# Refining a nanobody against a Bacteroidales DUF4406 protein

The target was a DUF4406 domain-containing protein from Bacteroidales.

Target sequence: MVVYISLPITGFPLAEAKRKAEAVKVEIASHGHDVITPFDVCPEENMPYSYYMGKDIMALLECDAVYFLHGWEKSKGCLLEYSAARIYGKRTMFEKTQRKDVEKKQDKVEEQSIKR

Starting nanobody, numbered sequentially rather than by an antibody scheme: QVQLQESGGGLVQAGGSLRLSCAASGGISGITYIGWFRQAPGKEREFVAASNLRKDTPYYADSVRGRFTISRDNAKNTVYLEMNSLKPEDTAVYYCAALKLTRRSNGGFRSEVFWGQGTQVTVSS

The predicted pose of the binder on its target:
Amino acid sequence: MVVYISLPITGFPLAEAKRKAEAVKVEIASHGHDVITPFDVCPEENMPYSYYMGKDIMALLECDAVYFLHGWEKSKGCLLEYSAARIYGKRTMFEKTQRKDVEKKQDKVEEQSIKR
Amino acid sequence: QVQLQESGGGLVQAGGSLRLSCAASGGISGITYIGWFRQAPGKEREFVAASNLRKDTPYYADSVRGRFTISRDNAKNTVYLEMNSLKPEDTAVYYCAALKLTRRSNGGFRSEVFWGQGTQVTVSS
């Protein structure tokens, strides 16, 4: 399958979101699936939110499935992606809840990029 | 085709430490990640840690962050997992995996995965 990864980005440190997306990419790929994250779709920084969301929706619609990470229910971007997945018949899958870990290495705590 | 040889598994007391090794040989060209997965009895195989071979950047599952460290030999082709503060919940067969991610025309990645045979880690109470 080709799997799109949907994760909260707005309101989280960008470096933390990128690190989480890469870890999940490795996990999905280990099951033999092709994988795409929002950071693979749009590596450009400092673009308008509409640019990112538009590109992400285009990529999602070309995938077979969407994998939603923890916290997606509180993210406007993820909710839009969920609606698109349901409307266009994409398989939806969800990250299992695990104990929470906090990035202690502390990458800069940046609340949001204009992504999502 | 890449081949992976794990070593370093065994029996250890809770709170103890182990170091796993994964030696990669053969066709390592194009490998993007080398990492570790584990499977406990009755559970699905789960991600533990991986190193991006180009960036030398580690990635960890939340359950092991701060306790496990992935590292790579500068001579390359060998990846280590140093496991500290081990818990009975860490008991599993640990598999080394090499992942080849190839860019797709529309973004994202096509994936290929190559598995080692696994090494048993048992953490007693």

Every structure and binding outcome here was computed, and none was measured.

## Step 1: N106G

In the model, N106G moved binding upward from the starting design. In the binder's CDR3 loop, N106 had formed a hydrogen bond with target E62. Glycine made no lasting contact, while binder Y33 in CDR1 gained packing against target E22.

The hydrogen bond was evidently dispensable. Glycine allows backbone shapes that other residues resist, so it may have let the loop settle more comfortably. The variant became the parent sequence, the base for further changes.

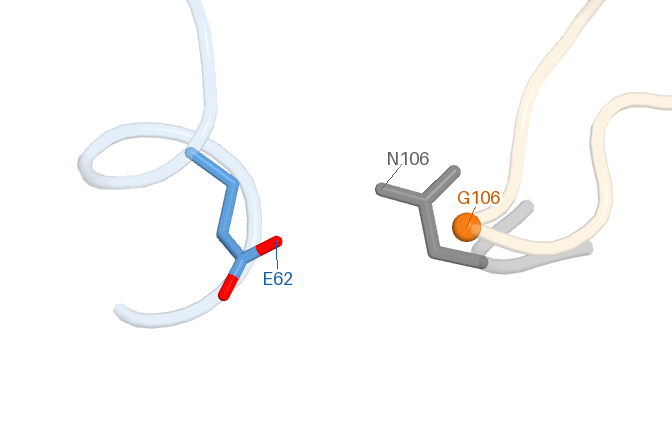
N106G is shown near target E62, with the old side chain in gray, the new residue in orange and the target in blue. Throughout, dashed lines are the polar contacts of just the one model drawn; the text goes by what most predictions agree on, which may be fewer bonds.

## Step 2: R103P, F109L and S111P

R103P, F109L and S111P gave a far worse predicted binder. All lay in CDR3, where R103 had made no steady contact. F109 had rested against target K25 and D40, with a backbone-to-backbone hydrogen bond to V35. S111 had touched target A29 and formed hydrogen bonds with D34 and the backbone of H33.

The variant could not be placed reliably, so its contacts were unknown. Adding two prolines may have constrained this version of the loop too much, but no single change could be blamed. The parent sequence was kept.

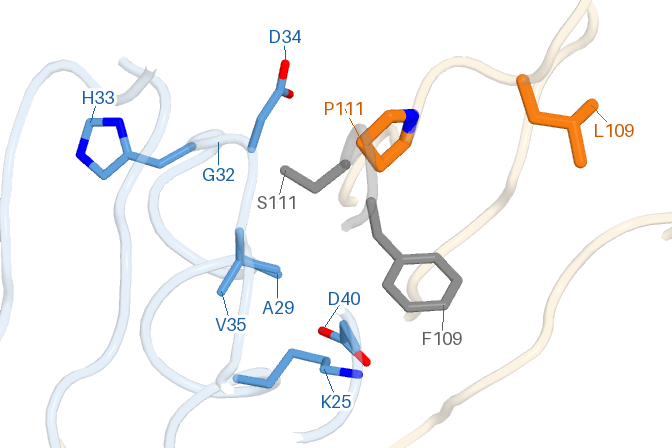
F109L and S111P are laid onto the parent's pose, near target K25, A29, H33, D34, V35 and D40.

## Step 3: L99I, G108I and F109L

Predicted binding by the L99I, G108I and F109L variant surpassed that of the parent sequence. Within CDR3, G108 had only grazed target V35, I36 and D40, whereas isoleucine packed against the target's strand residues V2 and I36. Binder I99 kept leucine's contacts with target V26 and S30 but lost A29. Binder L109 gave up target D40 while retaining K25 and the backbone bond to V35.

Elsewhere, binder A50 met target V26, and binder R65 no longer sat near the like charge of target R19. Packing was lost between binder Y33 and target E22, and between binder R104 and target V2. Covering a hydrophobic patch with I108 was a plausible source of the gain, though it was not tested alone. All three changes were carried forward.

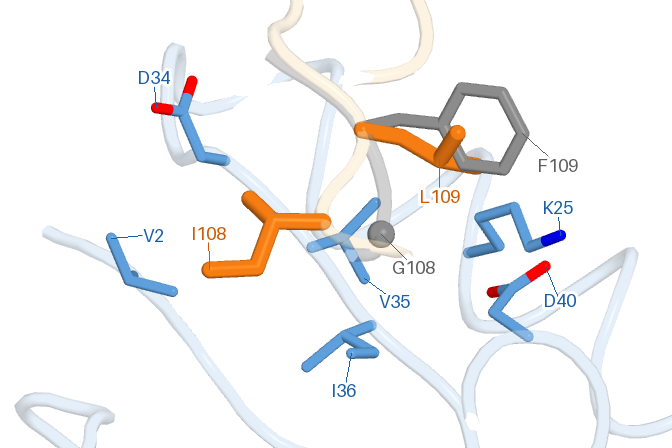
F109L and G108I are shown with target V2, K25, D34, V35, I36 and D40.

## Step 4: N52E, Y59S and G107S

With N52E, Y59S and G107S, the modelled complex weakened greatly. In CDR2, N52 had brushed target E22, and glutamate now put a negative charge beside that acid. Binder Y59 had spanned R19, E22 and A23 on the target helix, but the small serine reached only A23.

In CDR3, S107 gained packing with target I36, D40 and V41 and a hydrogen bond to the D40 backbone. Meanwhile, binder I108 lost target I36, and binder L109 lost target K25. Charge repulsion and lost packing probably outweighed the new contacts, and the changes were discarded.

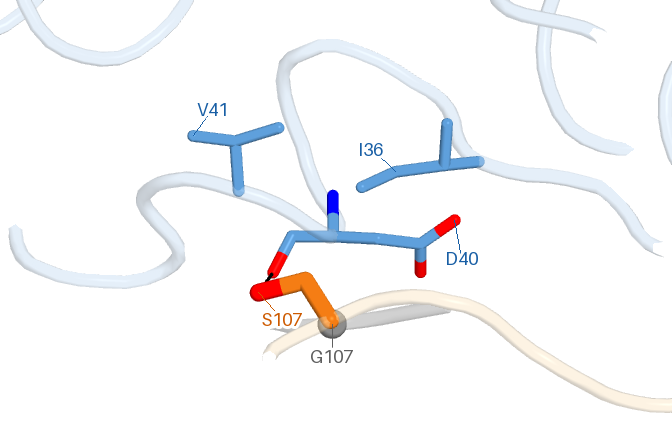
G107S is shown with target I36, D40 and V41.

## Step 5: Y59A, I108M and S111D

After Y59A, I108M and S111D, computed binding moved sharply downward. No dependable arrangement of the complex emerged, leaving only the old contacts as clues.

Alanine removed the CDR2 ring that had covered target R19, E22 and A23. Methionine put a more flexible chain where isoleucine had met target V2 and I36. Aspartate introduced a negative charge at a position that had bonded to target D34, itself an acid. Any of these could have hurt, and the parent sequence stayed as it was.

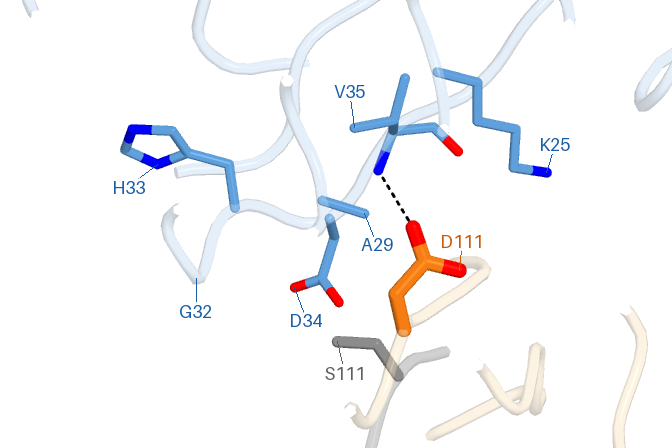
S111D is shown with target K25, A29 and G32 through V35.

## Step 6: K55R, R104L and S111P

K55R, R104L and S111P produced a far better predicted binder. In the parent sequence, neither K55 in CDR2 nor R104 in CDR3 had held a steady contact. R55 now formed a salt bridge with target E22, while L104 lightly touched target D34. Binder P111 gave up serine's hydrogen bonds and nestled against target A29, G32 and H33, where the helix ran into a loop.

Target D34 also gained packing from binder I108 and a salt bridge from binder R110, although target V26 lost contact with binder A50 and I99. Proline may have fixed CDR3 in a suitable shape, but the credit belonged to the set. S111P had also been part of the loss in step 2, so the surrounding sequence mattered. All three changes entered the parent sequence.

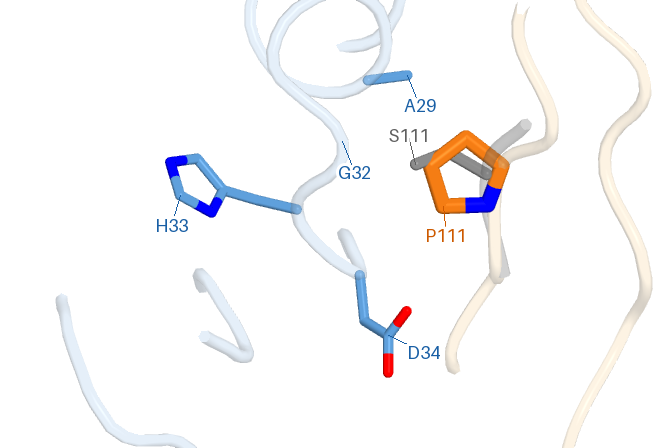
S111P is shown with target A29, G32, H33 and D34.

## Step 7: N52T, R55H and I99L

Modelled binding by the N52T, R55H and I99L variant trailed far behind that of the parent sequence. In CDR2, N52 had skimmed target E22 and R55 had paired with its charge. In CDR3, I99 had leaned on target S30.

The variant's position on the target was uncertain. Histidine is shorter than arginine and mostly neutral, and threonine and leucine alter side-chain branching, but the old contacts did not reveal which difference mattered. None of the changes was kept.

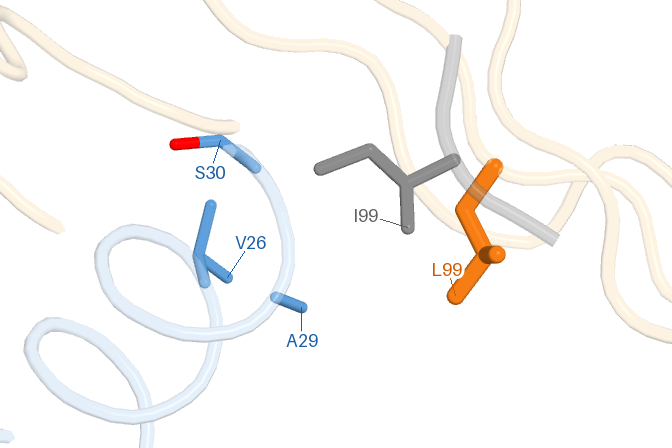
I99L is laid onto the parent's pose beside target V26, A29 and S30.

## Step 8: L104V, G107E and L109I

Owing to L104V, G107E and L109I, the predicted complex became much weaker. In CDR3, L104 had lain at the edge of target D34, and G107 had just reached target V35, I36 and D40. Binder L109 had packed against target K25 and bonded to the V35 backbone.

The model found no convincing placement. Glutamate may have been too bulky at position 107 or been repelled by target D40, and isoleucine's branch near the backbone may have disturbed the pairing with V35. The parent sequence was retained.

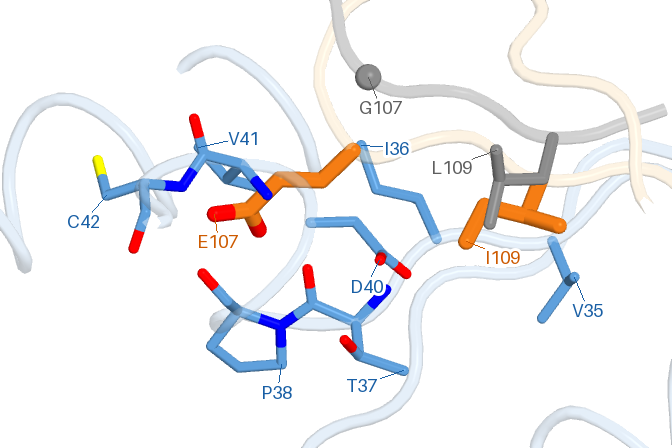
L109I and G107E are laid onto the parent's pose, near target V35 through P38 and D40 through C42.

## Step 9: L101I, G107F and L109F

According to the model, L101I, G107F and L109F sent binding steeply downward. Among these CDR3 residues, L101 had made glancing contact with target K25 and A29, G107 had lain close to target V35, I36 and D40, and L109 had engaged target K25 and V35.

The new contacts could not be established. Phenylalanine had fitted at position 109 in the starting design, which cast more suspicion on the other changes. Serine, glutamate and phenylalanine at 107 had now all accompanied large losses, suggesting a need for glycine without proving it. The variant was set aside.

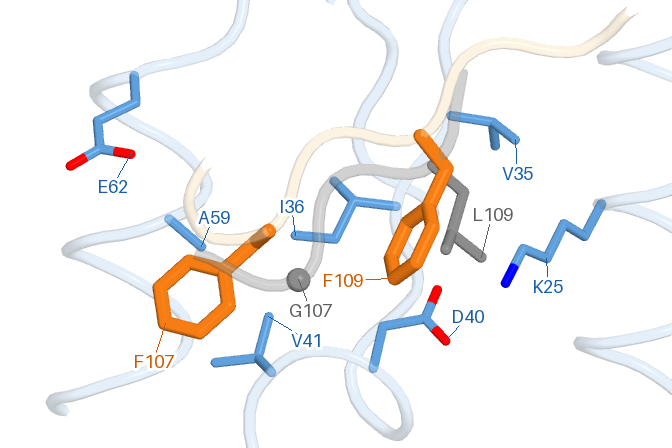
L109F and G107F are shown with target K25, V35, I36, D40, V41, A59 and E62.

## Step 10: K100R

K100R brought essentially no change in predicted binding. Neither lysine nor arginine at this CDR3 position touched the target consistently. The swap preserved a positive charge away from the contact surface, which probably explained its lack of effect. The parent sequence kept K100.

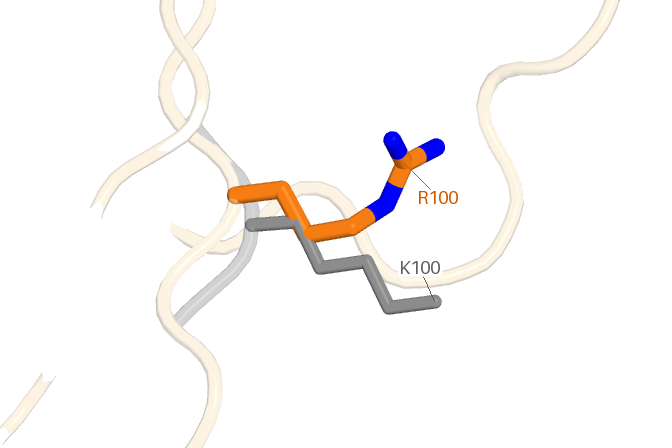
K100R is shown with no target residue close enough to be drawn.

## Step 11: R55E, R103P and L109Y

Expected binding by the R55E, R103P and L109Y variant resembled that of the parent sequence. In CDR2, E55 lost the salt bridge to target E22 and found no steady partner. In CDR3, P103 lost arginine's faint contact with target D40. Binder Y109 preserved the K25 packing and V35 backbone bond on the target, and also reached D40.

Either the salt bridge contributed little or the tyrosine made up for its loss. The combined changes could not separate these readings, and none was adopted.

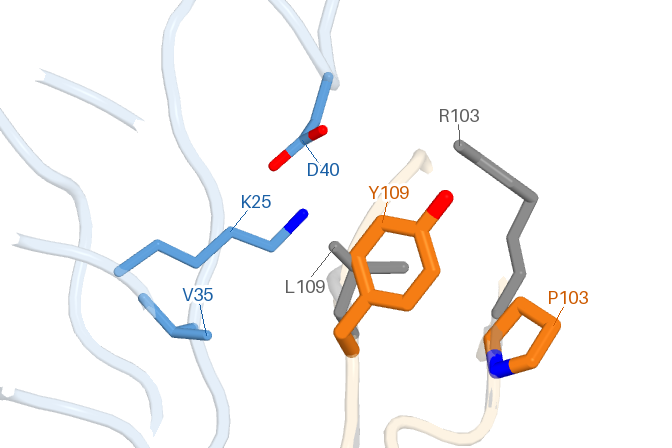
L109Y and R103P are shown with target K25, V35 and D40.

## Step 12: L101V

As a result of L101V, the computed complex weakened severely. This CDR3 leucine had only brushed target K25 and A29. The shorter valine made no stable contact, and binder I99 also lost its packing against target S30.

Such small contact losses did not fully explain the drop. Valine, like the isoleucine in step 9, branches next to the backbone and may have distorted a loop that leucine supported. L101 was retained.

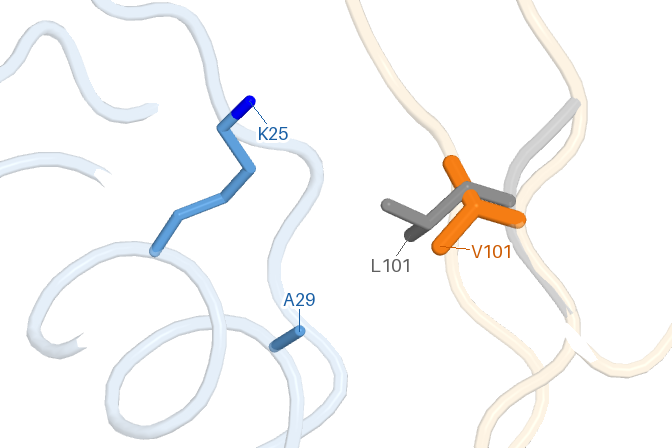
L101V is shown with target K25 and A29.

## Step 13: I99P, I108L and L109P

Following I99P, I108L and L109P, predicted binding fell far below that of the parent sequence. Each replaced a CDR3 contact residue: I99 had met target S30, I108 had covered target V2, D34 and I36, and L109 had held target K25 and V35.

No trustworthy bound structure was obtained. Proline lacks a backbone amide hydrogen and suits strand pairing poorly, so P109 may have broken the link to target V35, though the other changes could also have contributed. All were dropped.

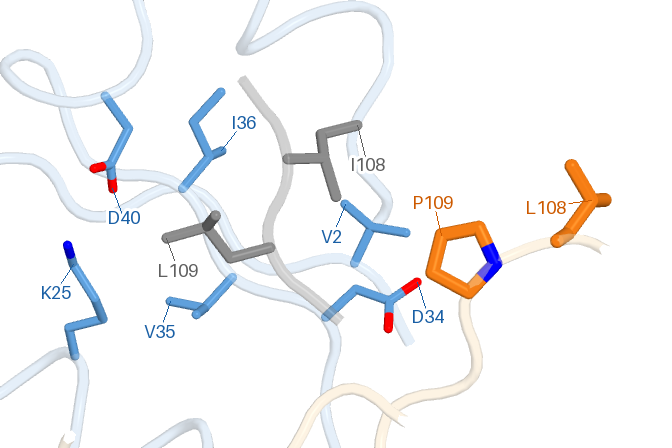
L109P and I108L are laid onto the parent's pose, near target V2, K25, D34, V35, I36 and D40.

## Step 14: V113L

V113L made a much worse binder in the prediction. Near the end of CDR3, V113 had packed against target S30, as had binder F37, I99 and W115.

The leucine variant could not be positioned with confidence. Its side chain was only one carbon larger, but the cluster around target S30 may have had no room for it. The parent sequence kept V113.

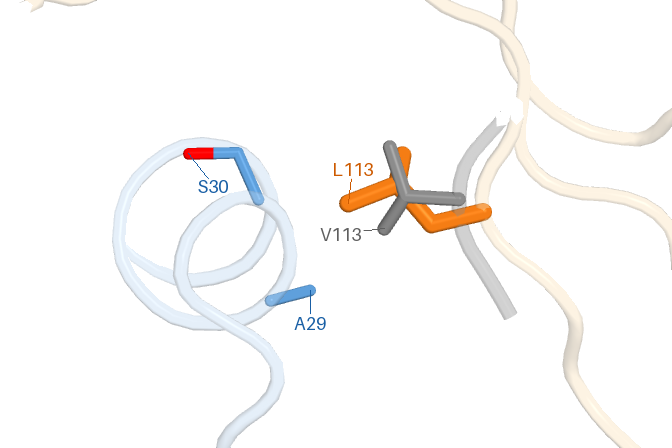
V113L is laid onto the parent's pose beside target A29 and S30.

## Step 15: R103P

Computed binding by the R103P variant roughly matched that of the parent sequence. This CDR3 arginine had scarcely reached target D40, and proline made no persistent contact, so little appeared to be at stake.

The result suggested that R103P alone did not explain the loss in step 2, although the parent sequence had changed since then. The change was not carried forward.

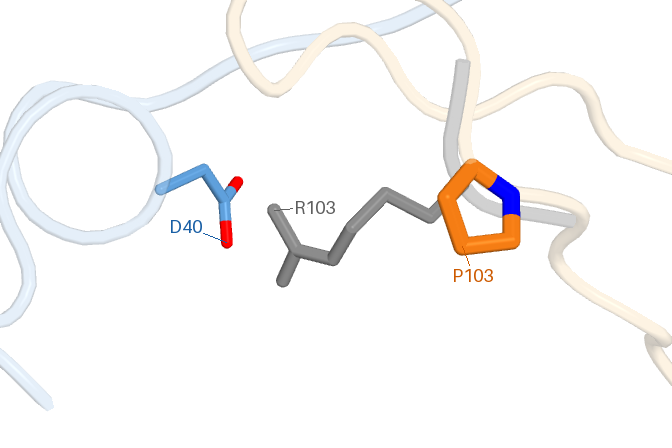
R103P is shown with target D40.

## The resulting design

The best design came from step 6 and was predicted to bind far better than the start, with a confidently modelled interface. It carried K55R, L99I, R104L, N106G, G108I, F109L and S111P.

Final sequence: QVQLQESGGGLVQAGGSLRLSCAASGGISGITYIGWFRQAPGKEREFVAASNLRRDTPYYADSVRGRFTISRDNAKNTVYLEMNSLKPEDTAVYYCAAIKLTRLSGGILRPEVFWGQGTQVTVSS

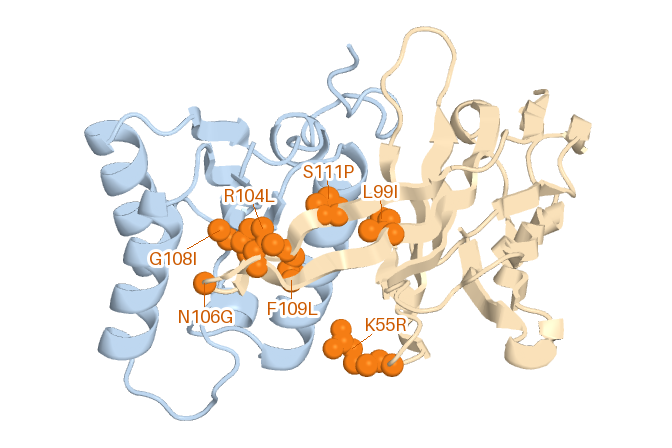
The whole final complex is shown with the target in pale blue, the binder in pale orange and the side chains that differ from the start as orange spheres.

## What this target wants from a binder

Along the target helix, the predictions favored aromatic packing flanked by complementary charges. Binder Y33, F47 and Y59 together covered target R19, E22, A23, V26 and E27. Binder D62 paired with target K20, and binder R55 with target E22, though the latter bridge was not essential in every setting. Around target S30, the favored design had a snug hydrophobic cluster of binder F37, I99, V113 and W115.

Along the target strand and adjoining loop, the predictions favored a CDR3 with hydrophobic I108 over target V2 and I36, positive R110 beside target D34, and compact P111 against target A29, G32 and H33. Binder position 109 suited a bulky residue, such as leucine or tyrosine, that could meet target K25 while keeping the backbone bond to V35. Glycine was preferred to asparagine at binder position 106.

The clearest binder changes to avoid were L101V and V113L, each of which looked conservative yet sharply lowered predicted binding on its own. With less certainty, because they came in combinations, the predictions also argued against shrinking Y59, replacing G107, putting proline at 99 or 109, and placing acids at 52 or 111 near target E22 and D34.